Researcher: This site is crowded with lysines and arginines, charged tips on long, greasy stems, and an antibody Fv has to accommodate both kinds of chemistry. The target is a WYL domain containing protein from an uncultured Caudovirales phage.

Target sequence: MNPIQLTKNEDNTYTVTYFGKEVGHICKIRYLQTRDRGFRVMSVHGEIAYARNLELAQSVLMGMYH

Starting Fv: VH: QVQLKESGPGLVAPSQSLSITCTVSGFSLTDYDVHWVRQPPGKGLEWLGVISYSGETSYNSALMSRLSINRDNSKSQVFLKLNSLQTDDTAIYYCARARSGPDWVFEYWGQGTLVTVSA VL: DIQMTQSPASLSASVGETVTITCRASENIDDDLAWYQHKQGKSPQLLVYNADLLAEGVPSRFSGSGSGTQFSLKINSLQPEDFGSYYCQHDYIDPLTFGGGTKLEIK

Co-folded model of the target and the binder:
């Protein structure tokens, strides 16, 4: 069983659960100047970080959660 | 009620410039990104470029020396200009609105306007 | 630039069949993958965005899947109105690129 699950939302966000417990969410962003894809990561405790791709966004979130 | 409509010249000679106007309704150009896409006859879709809600532009690198995108927010118009036309610039040209700032996928398209580049 | 490779380039299928079209990205694009239907003489129509989310008004017989570099569009129970061309497109990095297209002929 995959302990990390992403639920895609229509508002460019993913709700992330770990063994069914919500740990935070990931928001797709696009930087205005470079037009690059990015991800803003927010834990359920309100900590914020950034990642360049979705795989890293998940890793960062789990690091903040634990 | 979101609509986009392209208006172009139809037939243009090689080496001249192409100008196409995209007139939009049902949304403000200051709220959404507008993209340009073309399809040469018998070929696939090719992204040309974008003008963002804030007025910033980006272009397909293969065309960027010849291509410019501008807008007039008060007239709800976006303009495409392509210089130094060649016959392989013959295509149907579309303008399209992105779904959102983060999502550059195209929910709304104009009907397209055919431009033929021929001597 | 990220290259999008679609397969097959063309296919024929009968009404009621299920078909799958694939799209491969030359590098990771996460789930930043859209599918469009394009019928000759019409504008393209968004079917799927973010790899597997259906666009508004699109019949549930269409579904998308995949992530990273491998993606699929599945059409269950083909209808006569489903013939036409299908394109994938990424919005991961600038510039955006489309796949080469898949022509679906009903027969």
């Amino acid at each position: 069983m995959n302990p990390i699950q992403l639920t895609k939302n229509e508002d460019n966000t993913y709700t992330v659960t770990y063994f069914g417990k919500e740990v935070g969410h990931i928001c797709k962003i696009r930087y205005l100047q470079t037009r690059d894809r990015g991800f803003r990561v927010m834990s359920v405790h309100g900590e914020i970080a950034y990642a360049r791709n979705l795989e890293l966004a998940q890793s960062v979130l789990m690091g903040m959660y634990h | 009620q979101v609509q986009l409509k392209e208006s172009g010249p139809g037939l243009v000679a090689p080496s001249q410039s192409l100008s196409i106007t995209c007139t939009v309704s049902g949304f403000s150009l200051t709220d959404y990104d507008v993209h340009w896409v073309r399809q040469p006859p018998g070929k696939g879709l090719e992204w040309l470029g974008v003008i963002s809600y804030s007025g910033e532009t980006s272009y397909n690198s293969a065309l960027m020396s010849r291509l410019s995108i501008n807008r007039d927010n008060s007239k709800s118009q976006v303009f495409l200009k392509l210089n130094s036309l060649q016959t392989d610039d013959t295509a149907i040209y579309y303008c399209a609105r992105a779904r959102s700032g983060p999502d550059w996928v195209f929910e709304y398209w104009g009907q397209g306007t055919l431009v033929t580049v021929s001597a | 630039d990220i290259q999008m490779t679609q397969s097959p380039a063309s296919l024929s299928a009968s009404v009621g069949e299920t078909v799958t079209i694939t799209c491969r990205a030359s590098e990771n694009i996460d789930d930043d993958l859209a599918w469009y239907q394009h019928k000759q003489g019409k504008s393209p129509q968004l079917l799927v965005y973010n790899a597997d989310l259906l666009a508004e008004g699109v019949p549930s017989r269409f579904s998308g899947s995949g992530s990273g570099t491998q993606f699929s569009l599945k059409i269950n129970s083909l209808q006569p109105e489903d013939f036409g061309s299908y394109y994938c497109q990424h919005d991961y990095i600038d510039p955006l690129t489309f796949g080469g297209g898949t022509k679906l002929e009903i027969k």

Modeller: Structures and outcomes are all computed, not measured: each change in binding reflects how a structure predictor judges that mutant's interface. H: and L: mark the heavy and light chains, numbered sequentially, and target residues have no prefix.

Researcher: The first mutant is H:P102->I + L:Y49->R. The CDR-H3 proline rests on N12 and I29, and the framework tyrosine grazes E10. What does this do to binding?

Modeller: Predicted binding becomes stronger, making this the current lead. Isoleucine keeps the backbone hydrogen bonds to R30 and R37 and adds packing on R30, while arginine forms a salt bridge with E10. Either could explain the gain.

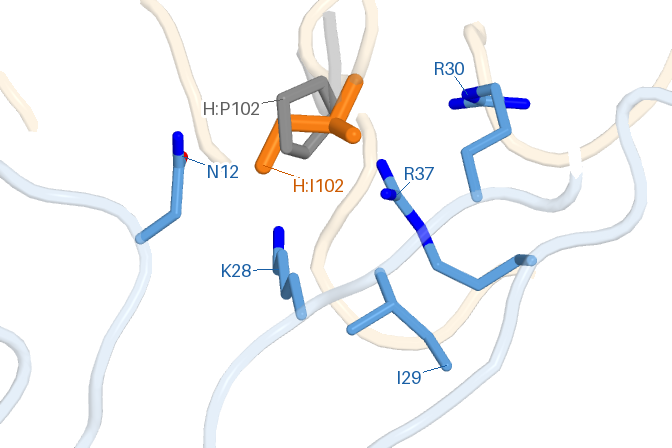
H:P102->I near N12, I29, R30 and R37, with the old side chain gray, the new one orange and target residues blue. The close-ups each come from a single predicted structure, whose polar contacts are dashed; the text goes by what most predictions agree on, which may be fewer bonds.

Researcher: In H:D103->W + L:R49->G, the CDR-H3 aspartate only brushes N12 and R37, and the arginine pairs with E10. Is binding better, or not?

Modeller: It's predicted to be far worse, with no reliable pose. Glycine cannot pair with E10 and tryptophan may not fit, but those are inferences.

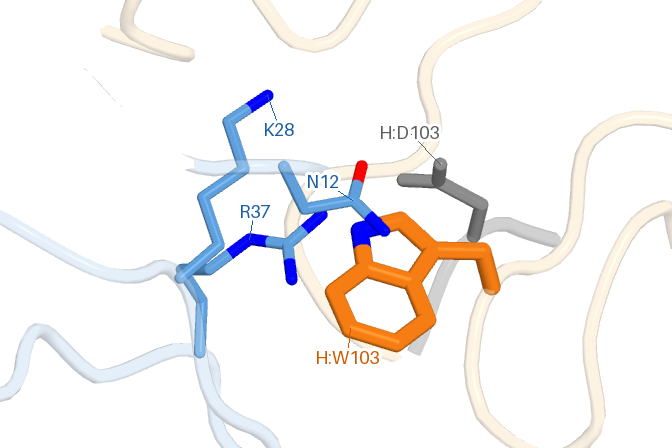
H:D103->W laid onto the earlier design's pose, near N12, K28 and R37.

Researcher: H:D103->Y + L:D94->G replaces that same aspartate and one in CDR-L3 that pairs with R35. Does it bind more strongly than the current lead?

Modeller: No, modelled binding weakens greatly, again without a trustworthy pose. Losing negative charge against a basic surface could be responsible, as could aromatic bulk at H:103.

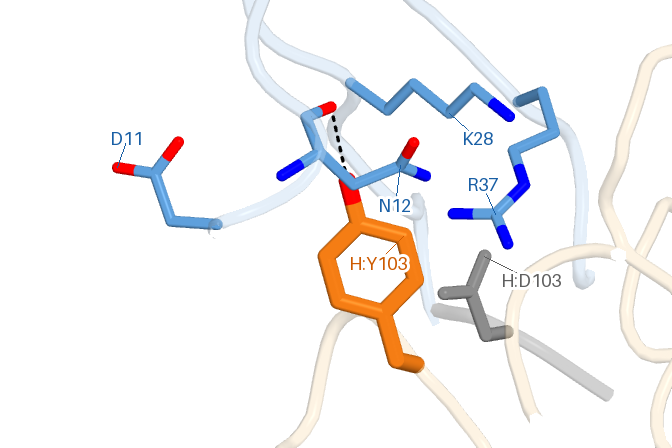
H:D103->Y near D11, N12, K28 and R37.

Researcher: What follows from H:S58->W + H:G101->D? The CDR-H2 serine has no steady contact in the current lead, and the CDR-H3 glycine skims R30.

Modeller: Predicted binding strengthens, and both edits carry forward. Tryptophan lies against R35, plausibly because a broad ring suits arginine's flat tip and stem. The aspartate still only skims R30, though its charge may help.

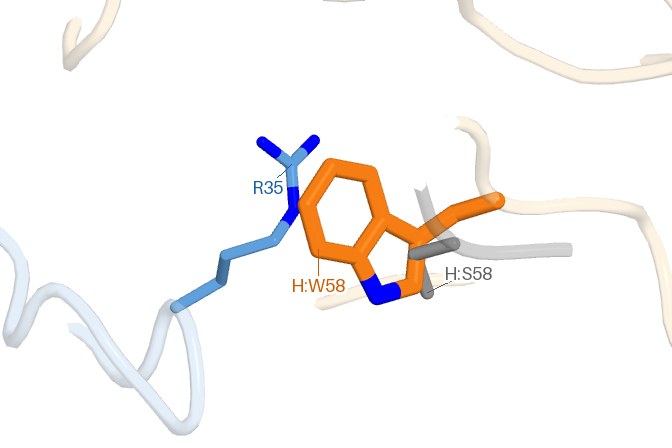
H:S58->W beside R35.

Researcher: In H:R99->S + L:D52->E, the CDR-H3 arginine hydrogen-bonds to E10's backbone, and the CDR-L2 aspartate packs and pairs with K8. Better, or not?

Modeller: Worse, by prediction. Glutamate preserves the K8 contacts, whereas serine loses hold of E10. That lost bond may matter here, but the longer acid could also fit less comfortably.

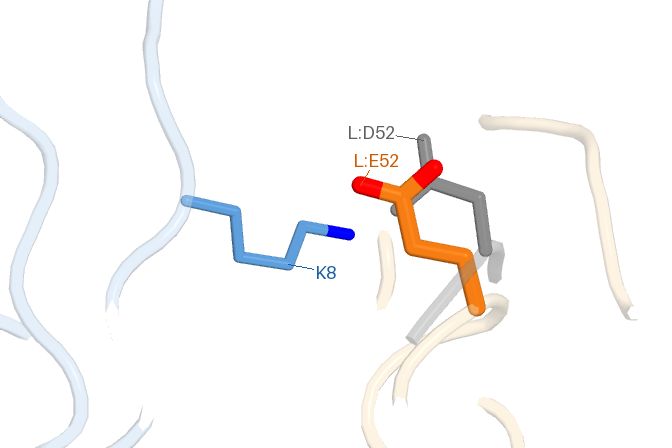
L:D52->E beside K8.

Researcher: Take H:W104->E + L:D31->H. The CDR-H3 tryptophan covers R30 and R35; the CDR-L1 aspartate pairs with K8 and K28 and hydrogen-bonds to Y14. Does stronger binding result?

Modeller: No, computed binding falls sharply. Histidine keeps the Y14 bond but not the lysine salt bridges, and neighbouring L:D30 loses its contacts. Glutamate gains a salt bridge with R35, apparently too little to offset the lost ring and lysine pairing.

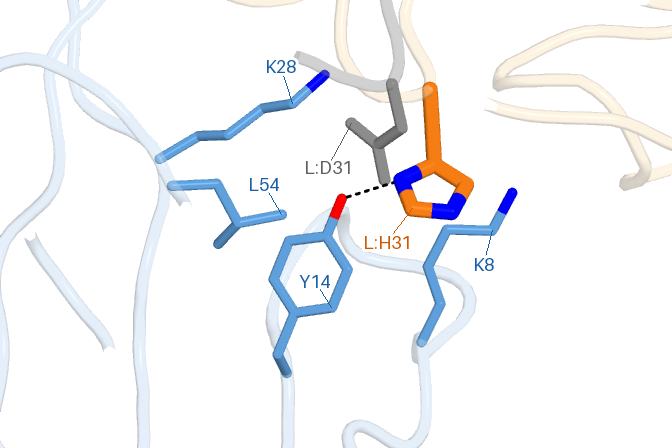
L:D31->H near K8, Y14, K28 and L54.

Researcher: L:D31->G + L:L53->I changes that aspartate and a CDR-L2 leucine resting on K8. What is the consequence?

Modeller: Binding is expected to be much weaker. Neither replacement holds a steady contact. Glycine offers the lysines no charge, and isoleucine's earlier branching may keep it off K8.

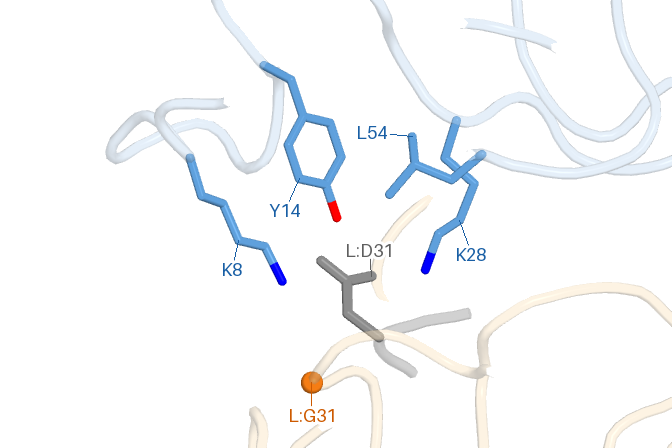
L:D31->G near K8, Y14, K28 and L54.

Researcher: Next is L:Y92->W + L:I93->R, in CDR-L3. Tyrosine packs on R37 and has a backbone hydrogen bond with R30; isoleucine lightly touches R30 and D36. Is binding better?

Modeller: Better, yes, in the prediction, and this becomes the current lead. Tryptophan spreads over R37, F39 and N53, bonding backbone to backbone with R37, while arginine remains peripheral. The larger ring is the likelier contributor, though it isn't tested alone.

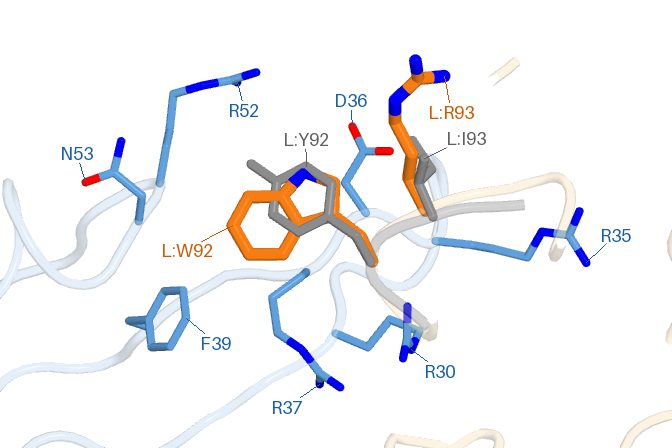
L:Y92->W + L:I93->R near R30, R35, D36, R37, F39 and N53.

Researcher: In L:D30->E + L:D31->T, the first aspartate touches N53 and bonds to L54's backbone, and the second bridges K8 and K28. Does this beat the current lead?

Modeller: No, predicted binding drops steeply. Glutamate retains the L54 bond, but threonine scarcely reaches K8, Y14 or K28. Every mutant so far lacking L:D31 fares badly, suggesting its charge matters, although each has another edit.

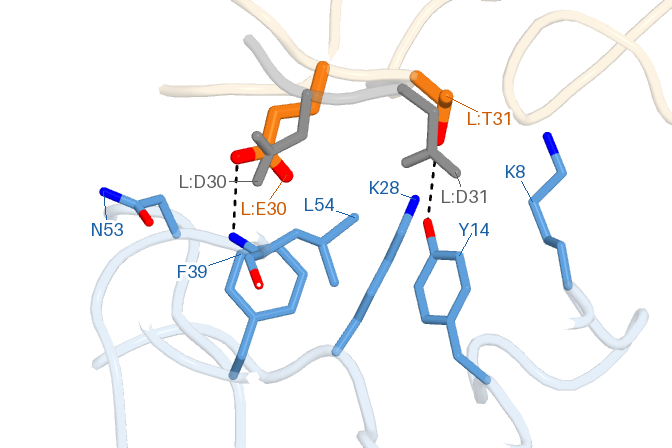
L:D30->E + L:D31->T near K8, Y14, K28, F39, N53 and L54.

Researcher: What does H:R99->Y + L:N50->S do? The arginine now only grazes E10, and the CDR-L2 asparagine hydrogen-bonds to K8, N12 and K28.

Modeller: Modelled binding is about unchanged, so the current lead stays. Tyrosine finds no steady partner, and serine keeps only the backbone bond with K8. H:D103 gains a salt bridge with R37, which may compensate.

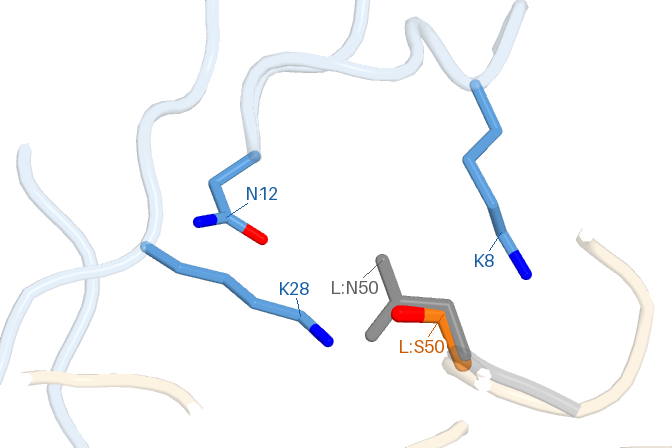
L:N50->S near K8, N12 and K28.

Researcher: H:W58->A + L:W92->Y replaces the tryptophan on R35 and the one across R37, F39 and N53. Better, or not?

Modeller: It's predicted to be worse. Alanine loses R35, and tyrosine holds R37 without reaching F39 or N53. This supports the value of broad rings without telling us which matters more.

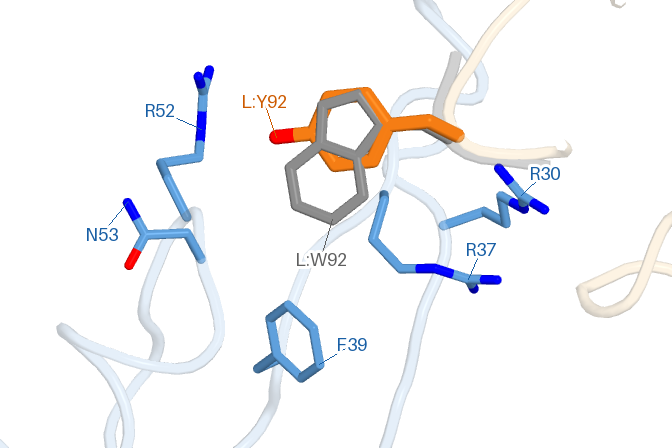
L:W92->Y near R30, R37, F39 and N53.

Researcher: In H:I102->W + H:D103->S, isoleucine sits on I29 and R30, and aspartate now hydrogen-bonds to N12. Does binding strengthen?

Modeller: No, computed binding weakens. Tryptophan makes the same contacts as isoleucine, while serine loses the N12 bond. Since small and large replacements at H:103 all accompany losses, the acid itself may be useful.

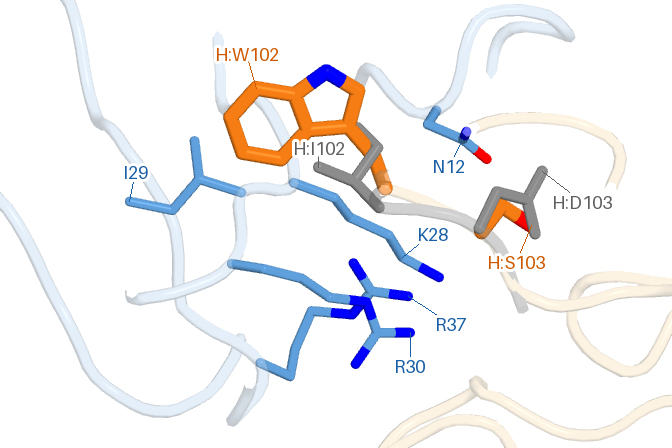
H:I102->W + H:D103->S near N12, K28, I29, R30 and R37.

Researcher: What about L:N50->Q + L:D91->L? Asparagine bonds to K8, N12 and K28, and the CDR-L3 aspartate pairs with R30 and R37.

Modeller: Predicted binding stays about level, and the current lead stands. Glutamine preserves the hydrogen bonds; leucine keeps only the backbone bond with R30. Nearby acids may cover the loss, as L:D32 picks up R30 and H:D33 picks up R35.

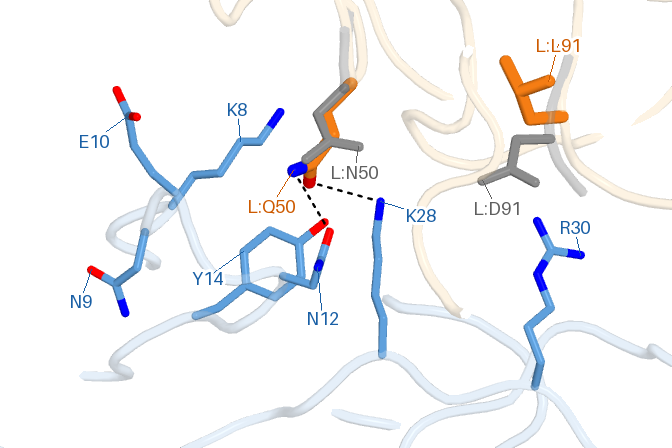
L:N50->Q + L:D91->L near K8, N12, K28 and R30.

Researcher: H:R99->F + L:D32->Q replaces the arginine grazing E10 and a CDR-L1 aspartate bridging K28 and R37. Is that better?

Modeller: No, far worse in the model. Phenylalanine has no stable contact. Glutamine hydrogen-bonds to Y14, K28 and R37 but lacks charge, and L:D31 loses its K28 salt bridge. Because a similar ring at H:99 is tolerated, I suspect the loss of L:D32.

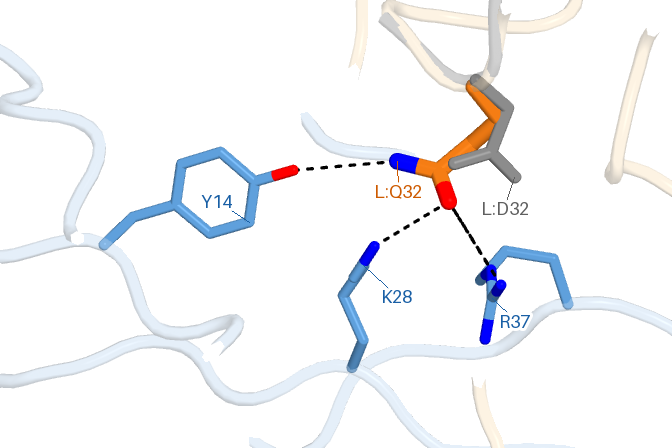
L:D32->Q near Y14, K28 and R37.

Researcher: In L:D32->W + L:D52->K, the first aspartate pairs with K28 and R37, the second with K8. Does it bind more strongly than the current lead?

Modeller: No, predicted binding is much weaker, and no dependable pose emerges. Tryptophan probably crowds a charged spot, while lysine could repel K8.

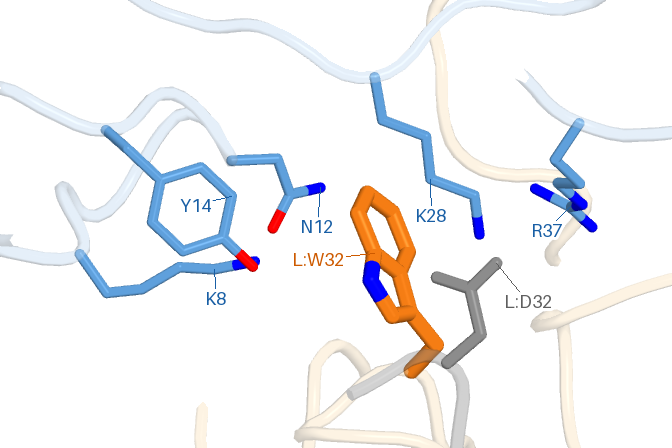
L:D32->W near K8, Y14, K28 and R37.

Researcher: Which design comes out best overall?

Modeller: The one carrying H:S58->W + H:G101->D + H:P102->I + L:Y49->R + L:Y92->W + L:I93->R. Its modelled interface is confident, and its predicted binding is far better than the start's.

Final Fv: VH: QVQLKESGPGLVAPSQSLSITCTVSGFSLTDYDVHWVRQPPGKGLEWLGVISYSGETWYNSALMSRLSINRDNSKSQVFLKLNSLQTDDTAIYYCARARSDIDWVFEYWGQGTLVTVSA VL: DIQMTQSPASLSASVGETVTITCRASENIDDDLAWYQHKQGKSPQLLVRNADLLAEGVPSRFSGSGSGTQFSLKINSLQPEDFGSYYCQHDWRDPLTFGGGTKLEIK

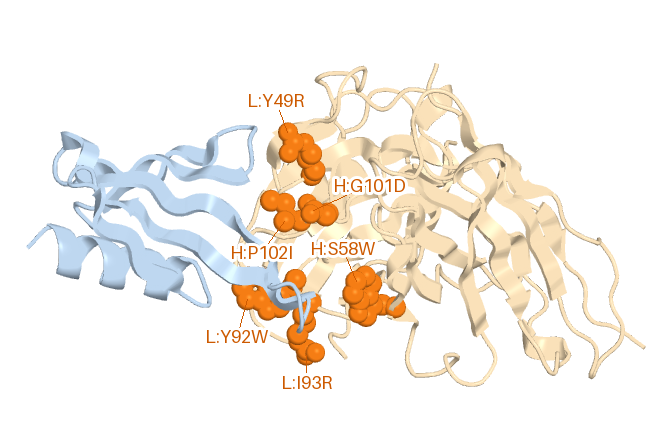
The whole final complex, target pale blue and binder pale orange, with side chains that differ from the start as orange spheres.

Researcher: So what does this target want from a binder?

Modeller: The predictions favor acids facing its basic residues, above all L:D31 at K8 and K28, and L:D32 at K28 and R37. They also support keeping L:D52, L:D94 and H:D103. Around these, they favor broad rings, H:W58 and H:W104 on R35 and L:W92 across R37 and F39, with isoleucine at H:102 against I29 and R30, and arginine at L:49 toward E10. L:50 and L:91 look more forgiving.

They argue against neutralizing the central aspartates, replacing them with bulky rings, or pointing a lysine at K8. Since the edits all come in pairs, each position's role remains an inference.